# Design review: a minibinder for a nuclear transport factor 2 family protein

The target was a nuclear transport factor 2 family protein from Alphaproteobacteria.

Target sequence: MTVSGPVALVKRYHAALNQFDAAVITPMFAAEATYTSPSVGVLRGRDAIVAAMESYFTEFPDQVAEDETVELVAPNTVRCEWRLNATSTATGQPSVRRGVETLVLTEDGRILTIEVEDR

Starting binder sequence: SMRKYLEKAIKIIKKKGGSDEAKRLLKVIESFLKRHENASEEVVKRRARYLHRYVKPVLKKIKKQ

Modelled complex:
Amino acid sequence: MTVSGPVALVKRYHAALNQFDAAVITPMFAAEATYTSPSVGVLRGRDAIVAAMESYFTEFPDQVAEDETVELVAPNTVRCEWRLNATSTATGQPSVRRGVETLVLTEDGRILTIEVEDR
Amino acid sequence: SMRKYLEKAIKIIKKKGGSDEAKRLLKVIESFLKRHENASEEVVKRRARYLHRYVKPVLKKIKKQ
Repeated sequence: MTVSGPVALVKRYHAALNQFDAAVITPMFAAEATYTSPSVGVLRGRDAIVAAMESYFTEFPDQVAEDETVELVAPNTVRCEWRLNATSTATGQPSVRRGVETLVLTEDGRILTIEVEDR
Repeated sequence: SMRKYLEKAIKIIKKKGGSDEAKRLLKVIESFLKRHENASEEVVKRRARYLHRYVKPVLKKIKKQ
């Protein structure tokens, strides 16, 4: 972890997502991390989260997400607002999503929880 | 360059790609290029990694028909 701490880590995570780099993303998660969203429900464990990401990358290989805000809201908690544009390989239909994402990090700087709300 | 590769893929798919898979992929490639029309070649190369992995086998299928 370099100078900026939690906000910098989350920005690196989002950059790695936009490059679809599962090998870079995987060690950013705590082994027992959880991911929650209205559309997916709860994914438990780093392996489940990464598998879901790889499925998502396969379906939406043109996706681009852009951060609108990335803010430290508690010592190890970052809140983001973003928008995402993608086109499904399964349907050929465009998808535009806006979300609010809250990430809690471990003390050693790994992602422990992600909670996403659609806007 | 990755941009030129994807532009060539569009041409191949439009000429020879009749499957539903190829038609859906065409839409995705066109969307990617539109979204990155002002991006540097370096950015395009980095962001097109999964798209490139998907395009290659589809083009191989088209070449086999």

All structures and binding effects described here were predicted by computation, and none was measured.

## 1. Tyr50Gly

The Tyr50Gly mutant was predicted to perform far better against the target than the starting design. Tyr50, on the binder's third helix, had rested against target Phe20, Phe57 and Thr58, whereas glycine only grazed target Phe20 and Pro61. Binder Arg47 gained a contact with target Val64 and a salt bridge to Glu66, though some contacts were lost, including a hydrogen bond from binder Ser31 to target Asp62. Removing the bulky ring may have let the helix settle more favorably against the target. The mutation was carried forward.

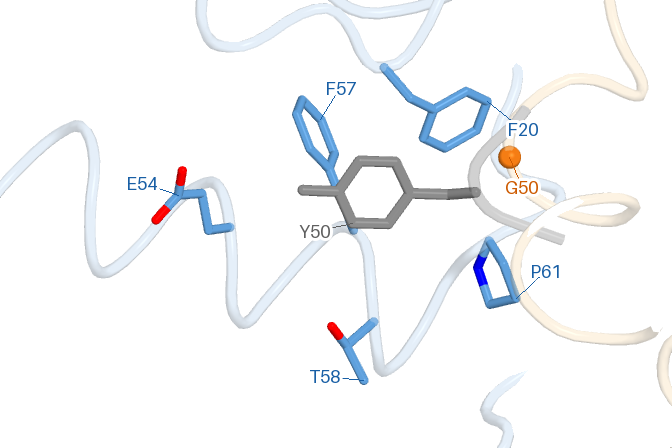
Tyr50Gly, with the old side chain in gray, the new residue in orange, and target Phe20, Glu54, Phe57, Thr58 and Pro61 in blue. Here and below, any dashes link polar atoms that lie close in one sampled model; some don't hold up in repeat predictions, and the text doesn't count them.

## 2. Arg49Phe

Arg49Phe was predicted to strongly disfavor complex formation relative to the best design so far. Binder Arg49, on helix 3, had formed a salt bridge with target Asp21, which an uncharged ring cannot do. That loss was a plausible cause, but the mutant could not be placed reliably on the target, and it was dropped.

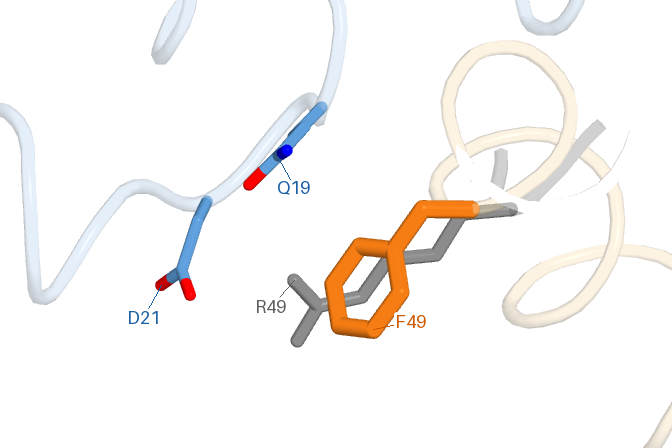
Arg49Phe beside target Gln19 and Asp21.

## 3. Arg24Lys

For Arg24Lys, expected binding was on par with that of the best design so far. Arg24, on binder helix 2, had hydrogen-bonded to the backbone of target Thr89 and Ala90 and lain along the stretch from Thr89 to Gly92. Lysine kept the bond to Ala90 and most of the packing, which suggested that another long, positively charged donor could serve here. With no advantage from the swap, Arg24 stayed.

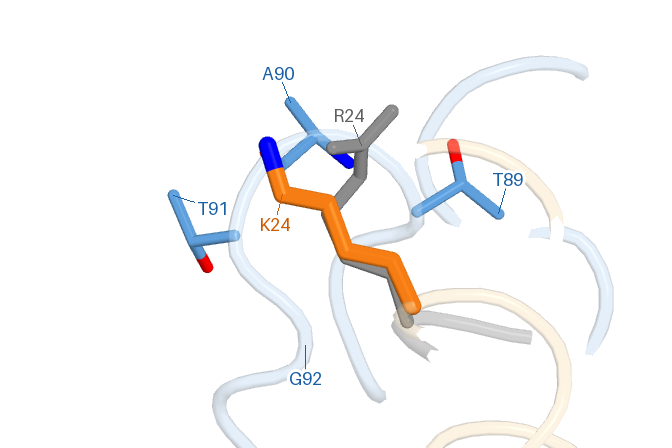
Arg24Lys with target Thr89, Ala90, Thr91 and Gly92.

## 4. Val43Gln

Modelling indicated that Val43Gln would probably leave binding about where it was. Neither valine nor glutamine at this helix 3 position made a lasting contact with the target, which may explain the tolerance. Binder Arg46 stopped packing against target Gln19 at no evident cost. The mutation was not kept.

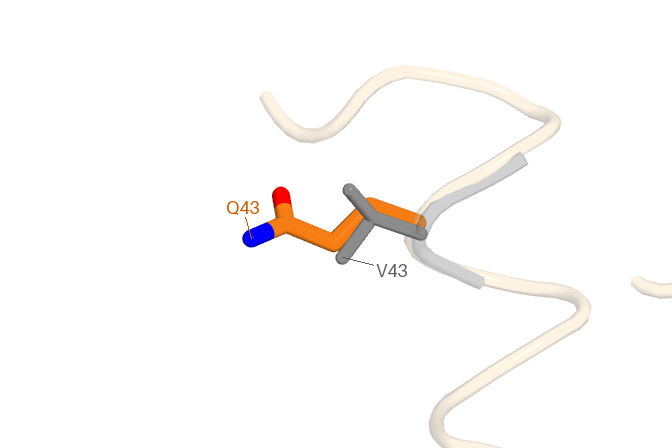
Val43Gln, with no target residue near enough to be drawn.

## 5. Phe32Asn

Phe32Asn brought a large loss in predicted affinity. Phe32, on binder helix 2, had leaned against target Asp62, and the mutant gave no dependable model of the complex. A small polar side chain may have failed to replace the ring's packing, and asparagine is also a poor helix former. Phe32 was retained.

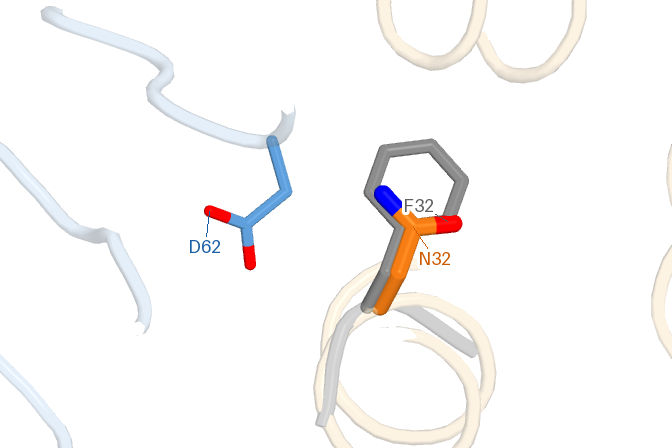
Phe32Asn laid onto the earlier design's pose, next to target Asp62.

## 6. Ser31Asn and Lys45Glu

After Ser31Asn and Lys45Glu, the modelled interface was plausibly more stable than that of the best design so far. On binder helix 2, Asn31 preserved serine's hydrogen bond to target Thr87, though not its packing against that residue. Binder position 45, on helix 3, had no persistent target contact before or after the charge reversal. The contacts did not explain the gain, and neither mutation was tested alone. Both were carried forward alongside Tyr50Gly.

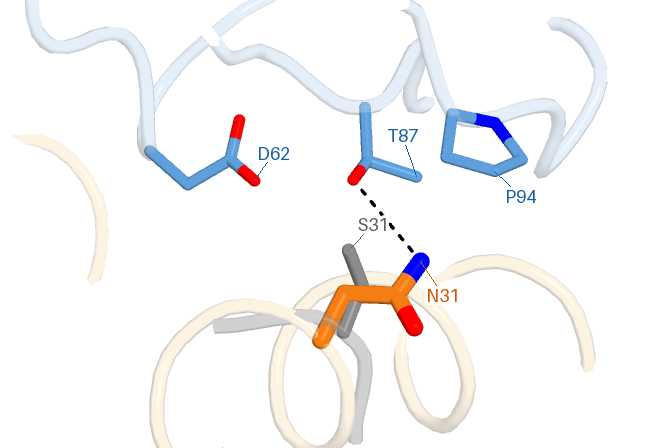
Ser31Asn with target Asp62, Thr87 and Pro94.

## 7. Arg24Gly and Lys27Met

The mutant with Arg24Gly and Lys27Met performed far worse in prediction than the best design so far. Binder Gly24 merely brushed target Thr89, giving up arginine's hydrogen bonds to the Thr89 and Ala90 backbone and its packing from Ala90 to Gly92. One turn along helix 2, binder Met27 touched target Gly92 as lysine had. New contacts, including binder Tyr54 against target Thr58, apparently did not compensate. The lost interactions pointed to position 24 without isolating it, and the pair was discarded.

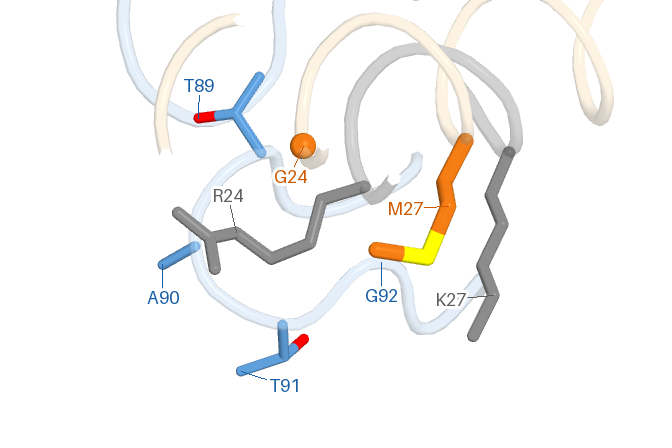
Arg24Gly and Lys27Met with the target stretch from Thr89 to Gly92.

## 8. Arg24Gln and Arg35Asp

Together, Arg24Gln and Arg35Asp were computed to weigh heavily against complex formation. Binder Arg35, on helix 2, had held target Asp62 through a salt bridge and a hydrogen bond to its backbone, while also touching target Asn85. No trustworthy bound arrangement emerged for the mutant. Aspartate might have repelled Asp62, and the shorter, neutral Gln24 might have held the target's Thr89 loop less well. Neither mutation was kept.

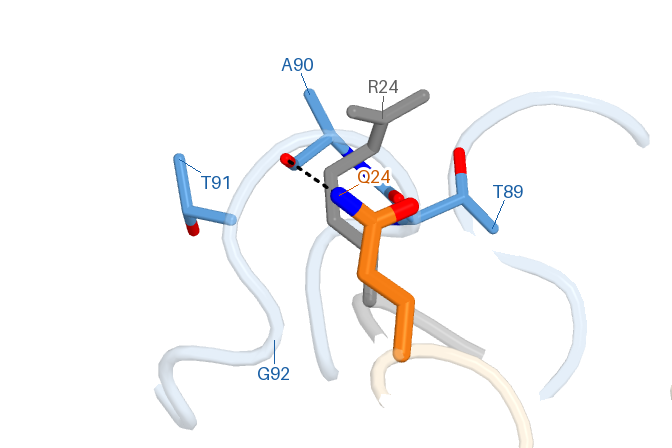
Arg24Gln near target Thr89, Ala90, Thr91 and Gly92.

## 9. Gly50Tyr

With Gly50Tyr, binding was expected to be far weaker than for the best design so far. Where glycine had hardly met the target, the restored tyrosine pressed against target Phe20, Glu54 and Phe57 and hydrogen-bonded to Glu54. The binder shifted, however. Its Phe32 and Arg35 picked up contacts, but its Arg24 lost the hydrogen bond to target Thr89 and its Val28 left target Asp62. The ring seemed to gain local contacts at the expense of the overall fit, and Gly50 stayed.

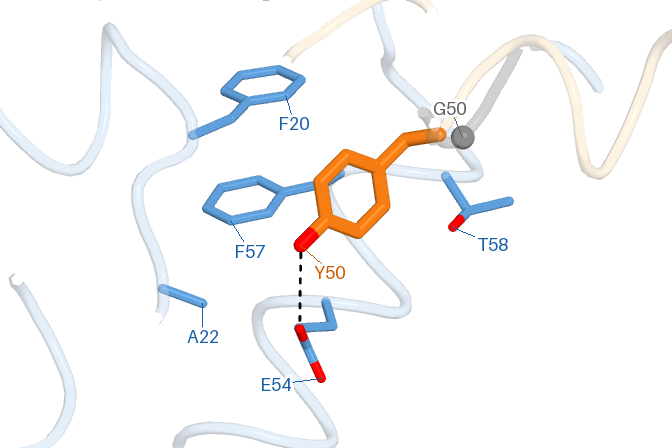
Gly50Tyr, with the old binder laid onto the new pose, among target Phe20, Ala22, Glu54, Phe57 and Thr58.

## 10. Arg24His and Val28Lys

The prediction was that Arg24His with Val28Lys would severely compromise binding. Val28, on binder helix 2, had nestled against target Asp62, Thr87 and Thr89. The mutant's placement was too uncertain to reveal new contacts. Lysine may have been too long and polar for valine's site, and histidine too short to reproduce Arg24's hydrogen bonds. Their effects could not be separated, and both were dropped.

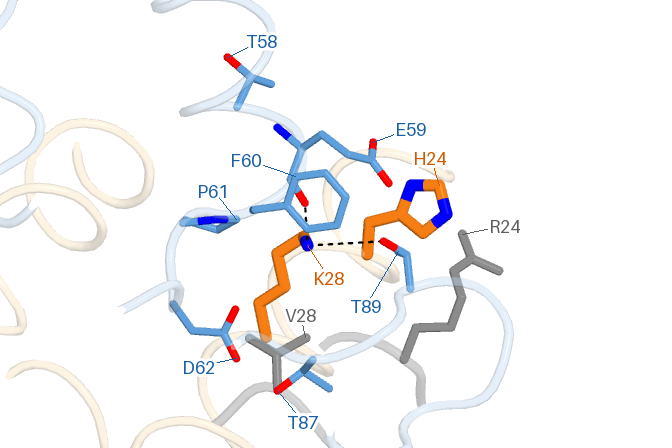
Val28Lys and Arg24His with target residues including Pro61, Asp62, Thr87 and Thr89.

## 11. Arg49Ala

Arg49Ala produced a loss in predicted affinity. The salt bridge to target Asp21 gave way to a simple contact between alanine and target Gln19. Binder Arg46 traded its packing against Gln19 for a backbone hydrogen bond, and binder Arg53 bonded to the Gln19 backbone. These additions apparently could not replace the charge pair, and Arg49 was retained.

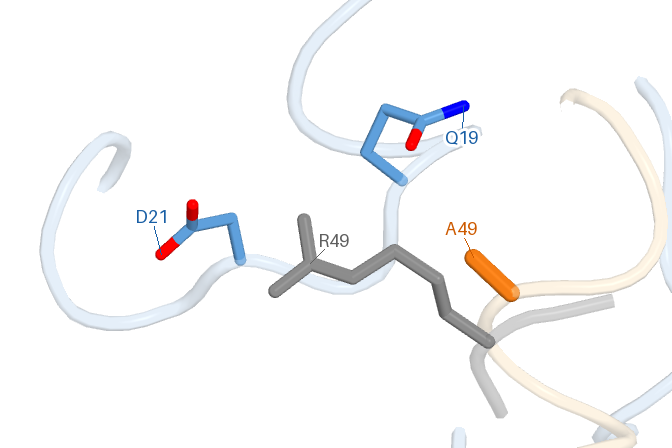
Arg49Ala with target Gln19 and Asp21.

## 12. Arg47Met and Arg49Gln

The interface after Arg47Met and Arg49Gln was predicted to be much less stable. These helix 3 arginines had paired with target Glu66 and Asp21, respectively, and Arg47 had also lain against target Val64. Both replacements were fairly long but neutral, and no convincing binding geometry was found. The result was consistent with a need for positive charge opposite these acidic residues, although each mutation's share was unknown. Both arginines stayed.

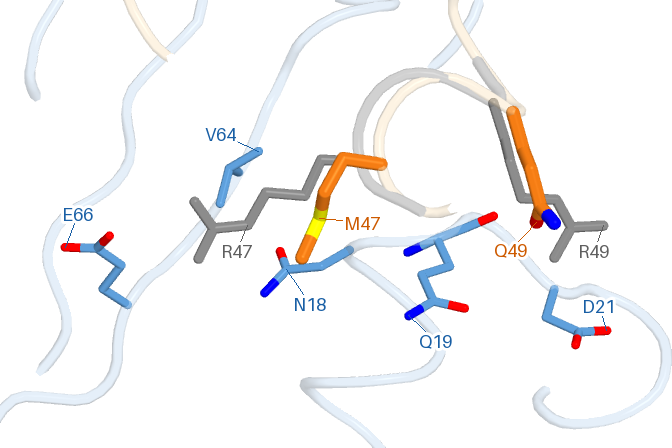
Arg47Met and Arg49Gln with target Asn18, Gln19, Asp21, Val64 and Glu66.

## 13. Gly50Tyr and Tyr54Phe

Against the target, the Gly50Tyr and Tyr54Phe mutant was computed to fare far worse than the best design so far. On binder helix 3, Gly50 had skimmed target Phe20 and Pro61, while Tyr54 had packed against target Pro61 and Thr89. The mutant could not be positioned with confidence. Because Gly50Tyr alone had already caused a large predicted loss, this said little about the hydroxyl of Tyr54. The pair was set aside.

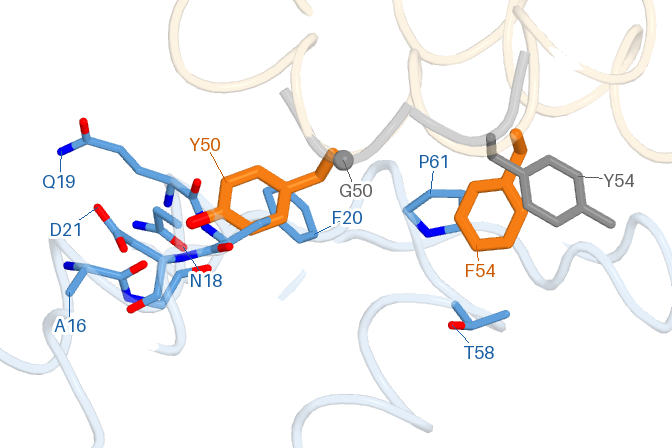
Gly50Tyr and Tyr54Phe laid onto the earlier design's pose, with target residues including Gln19, Phe20, Thr58 and Pro61.

## 14. Arg53Gln

Arg53Gln made complex formation much less favorable in the prediction. Binder Arg53, on helix 3, had only lightly touched target Phe20, and glutamine made no consistent contact. So small a change in contacts did not account for the result, though longer-range attraction to the target's acidic residues may have mattered. Arg53 was kept.

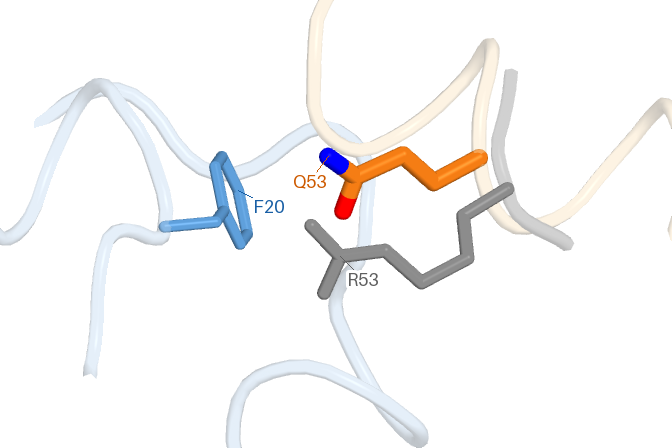
Arg53Gln near target Phe20.

## 15. Arg49Tyr

The Arg49Tyr mutant was expected to bind far more weakly than the best design so far. Like alanine, tyrosine touched target Gln19 and gave up the salt bridge to Asp21. Other contacts also went, including binder Arg24 against target Gly92 and the hydrogen bond from binder Asn31 to target Thr87. Both aromatic replacements had fared worse than alanine, suggesting that a ring added a steric cost to the loss of charge. The mutation was rejected.

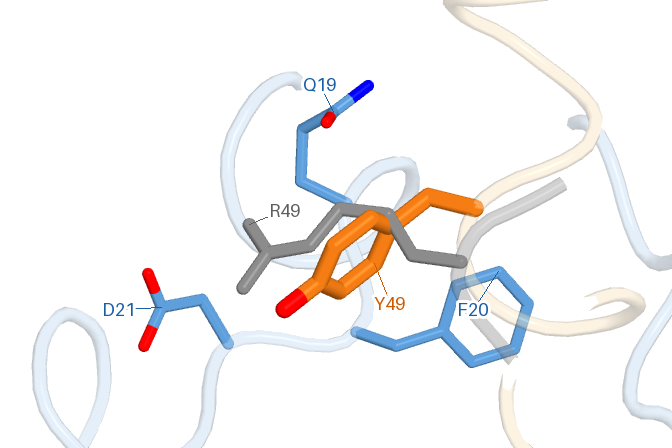
Arg49Tyr with target Gln19, Phe20 and Asp21.

## 16. Val58Phe

According to the modelling, Val58Phe would probably improve binding. Neither residue at this helix 3 position stayed in contact with the target, and elsewhere binder Arg46 exchanged its packing against target Gln19 for a backbone hydrogen bond. That exchange had also appeared in poorer mutants, so it did not explain the gain. The larger side chain may have helped indirectly through packing within the binder. This mutant became the best design so far.

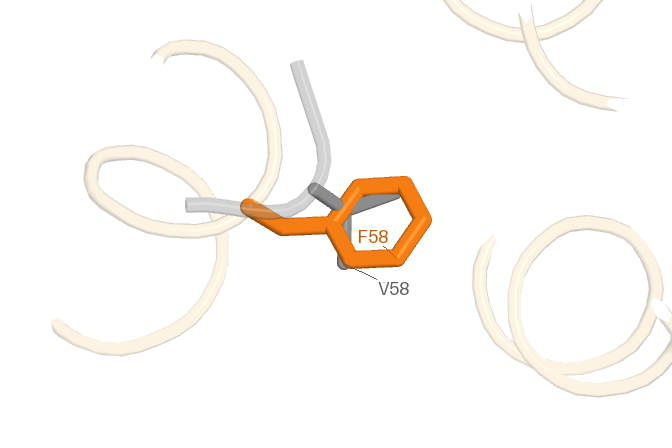
Val58Phe, with no target residue close enough to appear.

## 17. Arg24Thr and Lys27Thr

Arg24Thr with Lys27Thr led to a steep fall in predicted affinity. Binder Thr24 kept a contact with target Thr89 but lost arginine's hydrogen bonds and its packing from Ala90 to Gly92. Binder Thr27 scarcely reached target Thr87 and Gly92, whereas lysine had rested on Gly92. Short, branched threonines probably lacked the necessary reach and may also have weakened helix 2. Neither was kept.

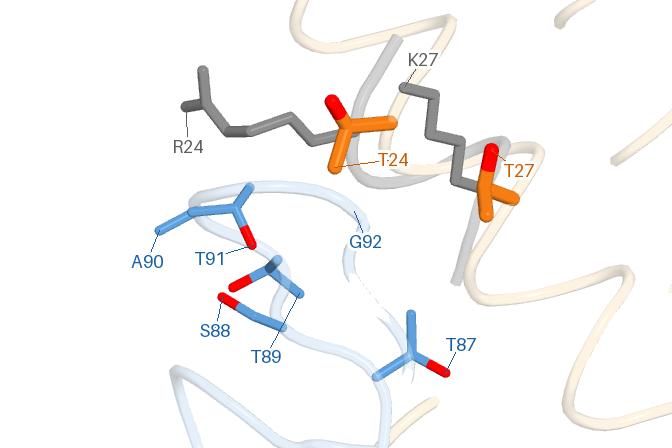
Arg24Thr and Lys27Thr with the target stretch from Thr87 to Gly92.

## 18. Arg35Ser and Arg53Tyr

With Arg35Ser and Arg53Tyr, the computed interface was plausibly far less stable. In the best design so far, binder Arg35 engaged both the side chain and the backbone of target Asp62, and binder Arg53 now hydrogen-bonded to the backbone of target Phe20. The mutant yielded no reliable complex. Losing either arginine could have contributed, and both mutations were dropped.

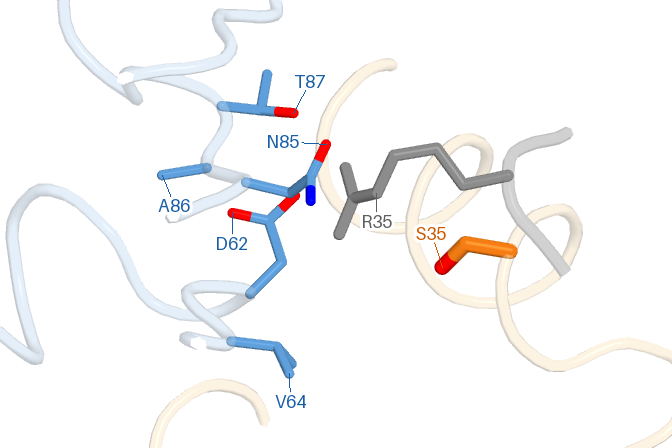
Arg35Ser with target Asp62, Val64, Asn85, Ala86 and Thr87.

## The best design and what the predictions favored

The best design overall was mutant 16, which carried Ser31Asn, Lys45Glu, Tyr50Gly and Val58Phe. It was predicted to bind far better than the starting design, and its interface was modelled with confidence.

Final binder sequence: SMRKYLEKAIKIIKKKGGSDEAKRLLKVIENFLKRHENASEEVVERRARGLHRYVKPFLKKIKKQ

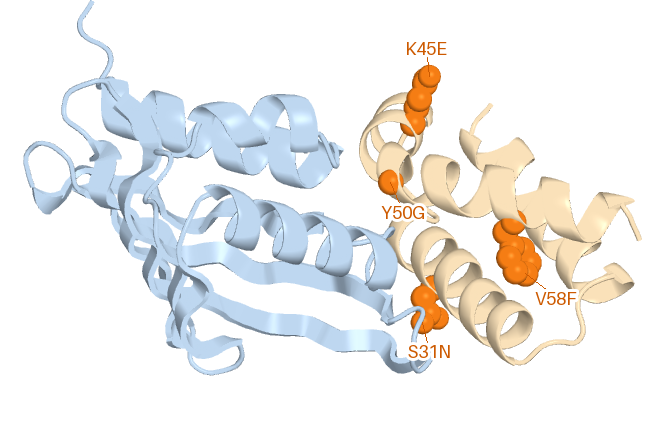
The whole final complex, with the target in pale blue, the binder in pale orange, and the side chains that differ from the start as orange spheres.

On binder helix 2, the predictions favored a long, positive hydrogen-bond donor at position 24, either arginine or lysine, reaching the target backbone around Thr89 and Ala90. Binder Lys27 rested on target Gly92, and binder Asn31 bonded to target Thr87. Around target Asp62, the favored design combined hydrophobic packing from binder Val28 and Phe32 with a salt bridge from Arg35, although of these three only Phe32 was tested alone.

On helix 3, the predictions favored arginines at 47, 49 and 53, facing target Glu66, Asp21 and Phe20, respectively, with single mutants supporting the latter two. Glycine was strongly preferred to tyrosine at binder position 50, near where binder Leu51 and Tyr54 packed against target Pro61. Phenylalanine was preferred to valine at binder position 58 despite making no steady target contact. The changes to avoid, on these predictions, were restoring the ring at 50, placing an aromatic residue at 49, putting a small polar residue at 32, and exchanging the arginines at 24, 35, 47, 49 or 53 for neutral or acidic residues.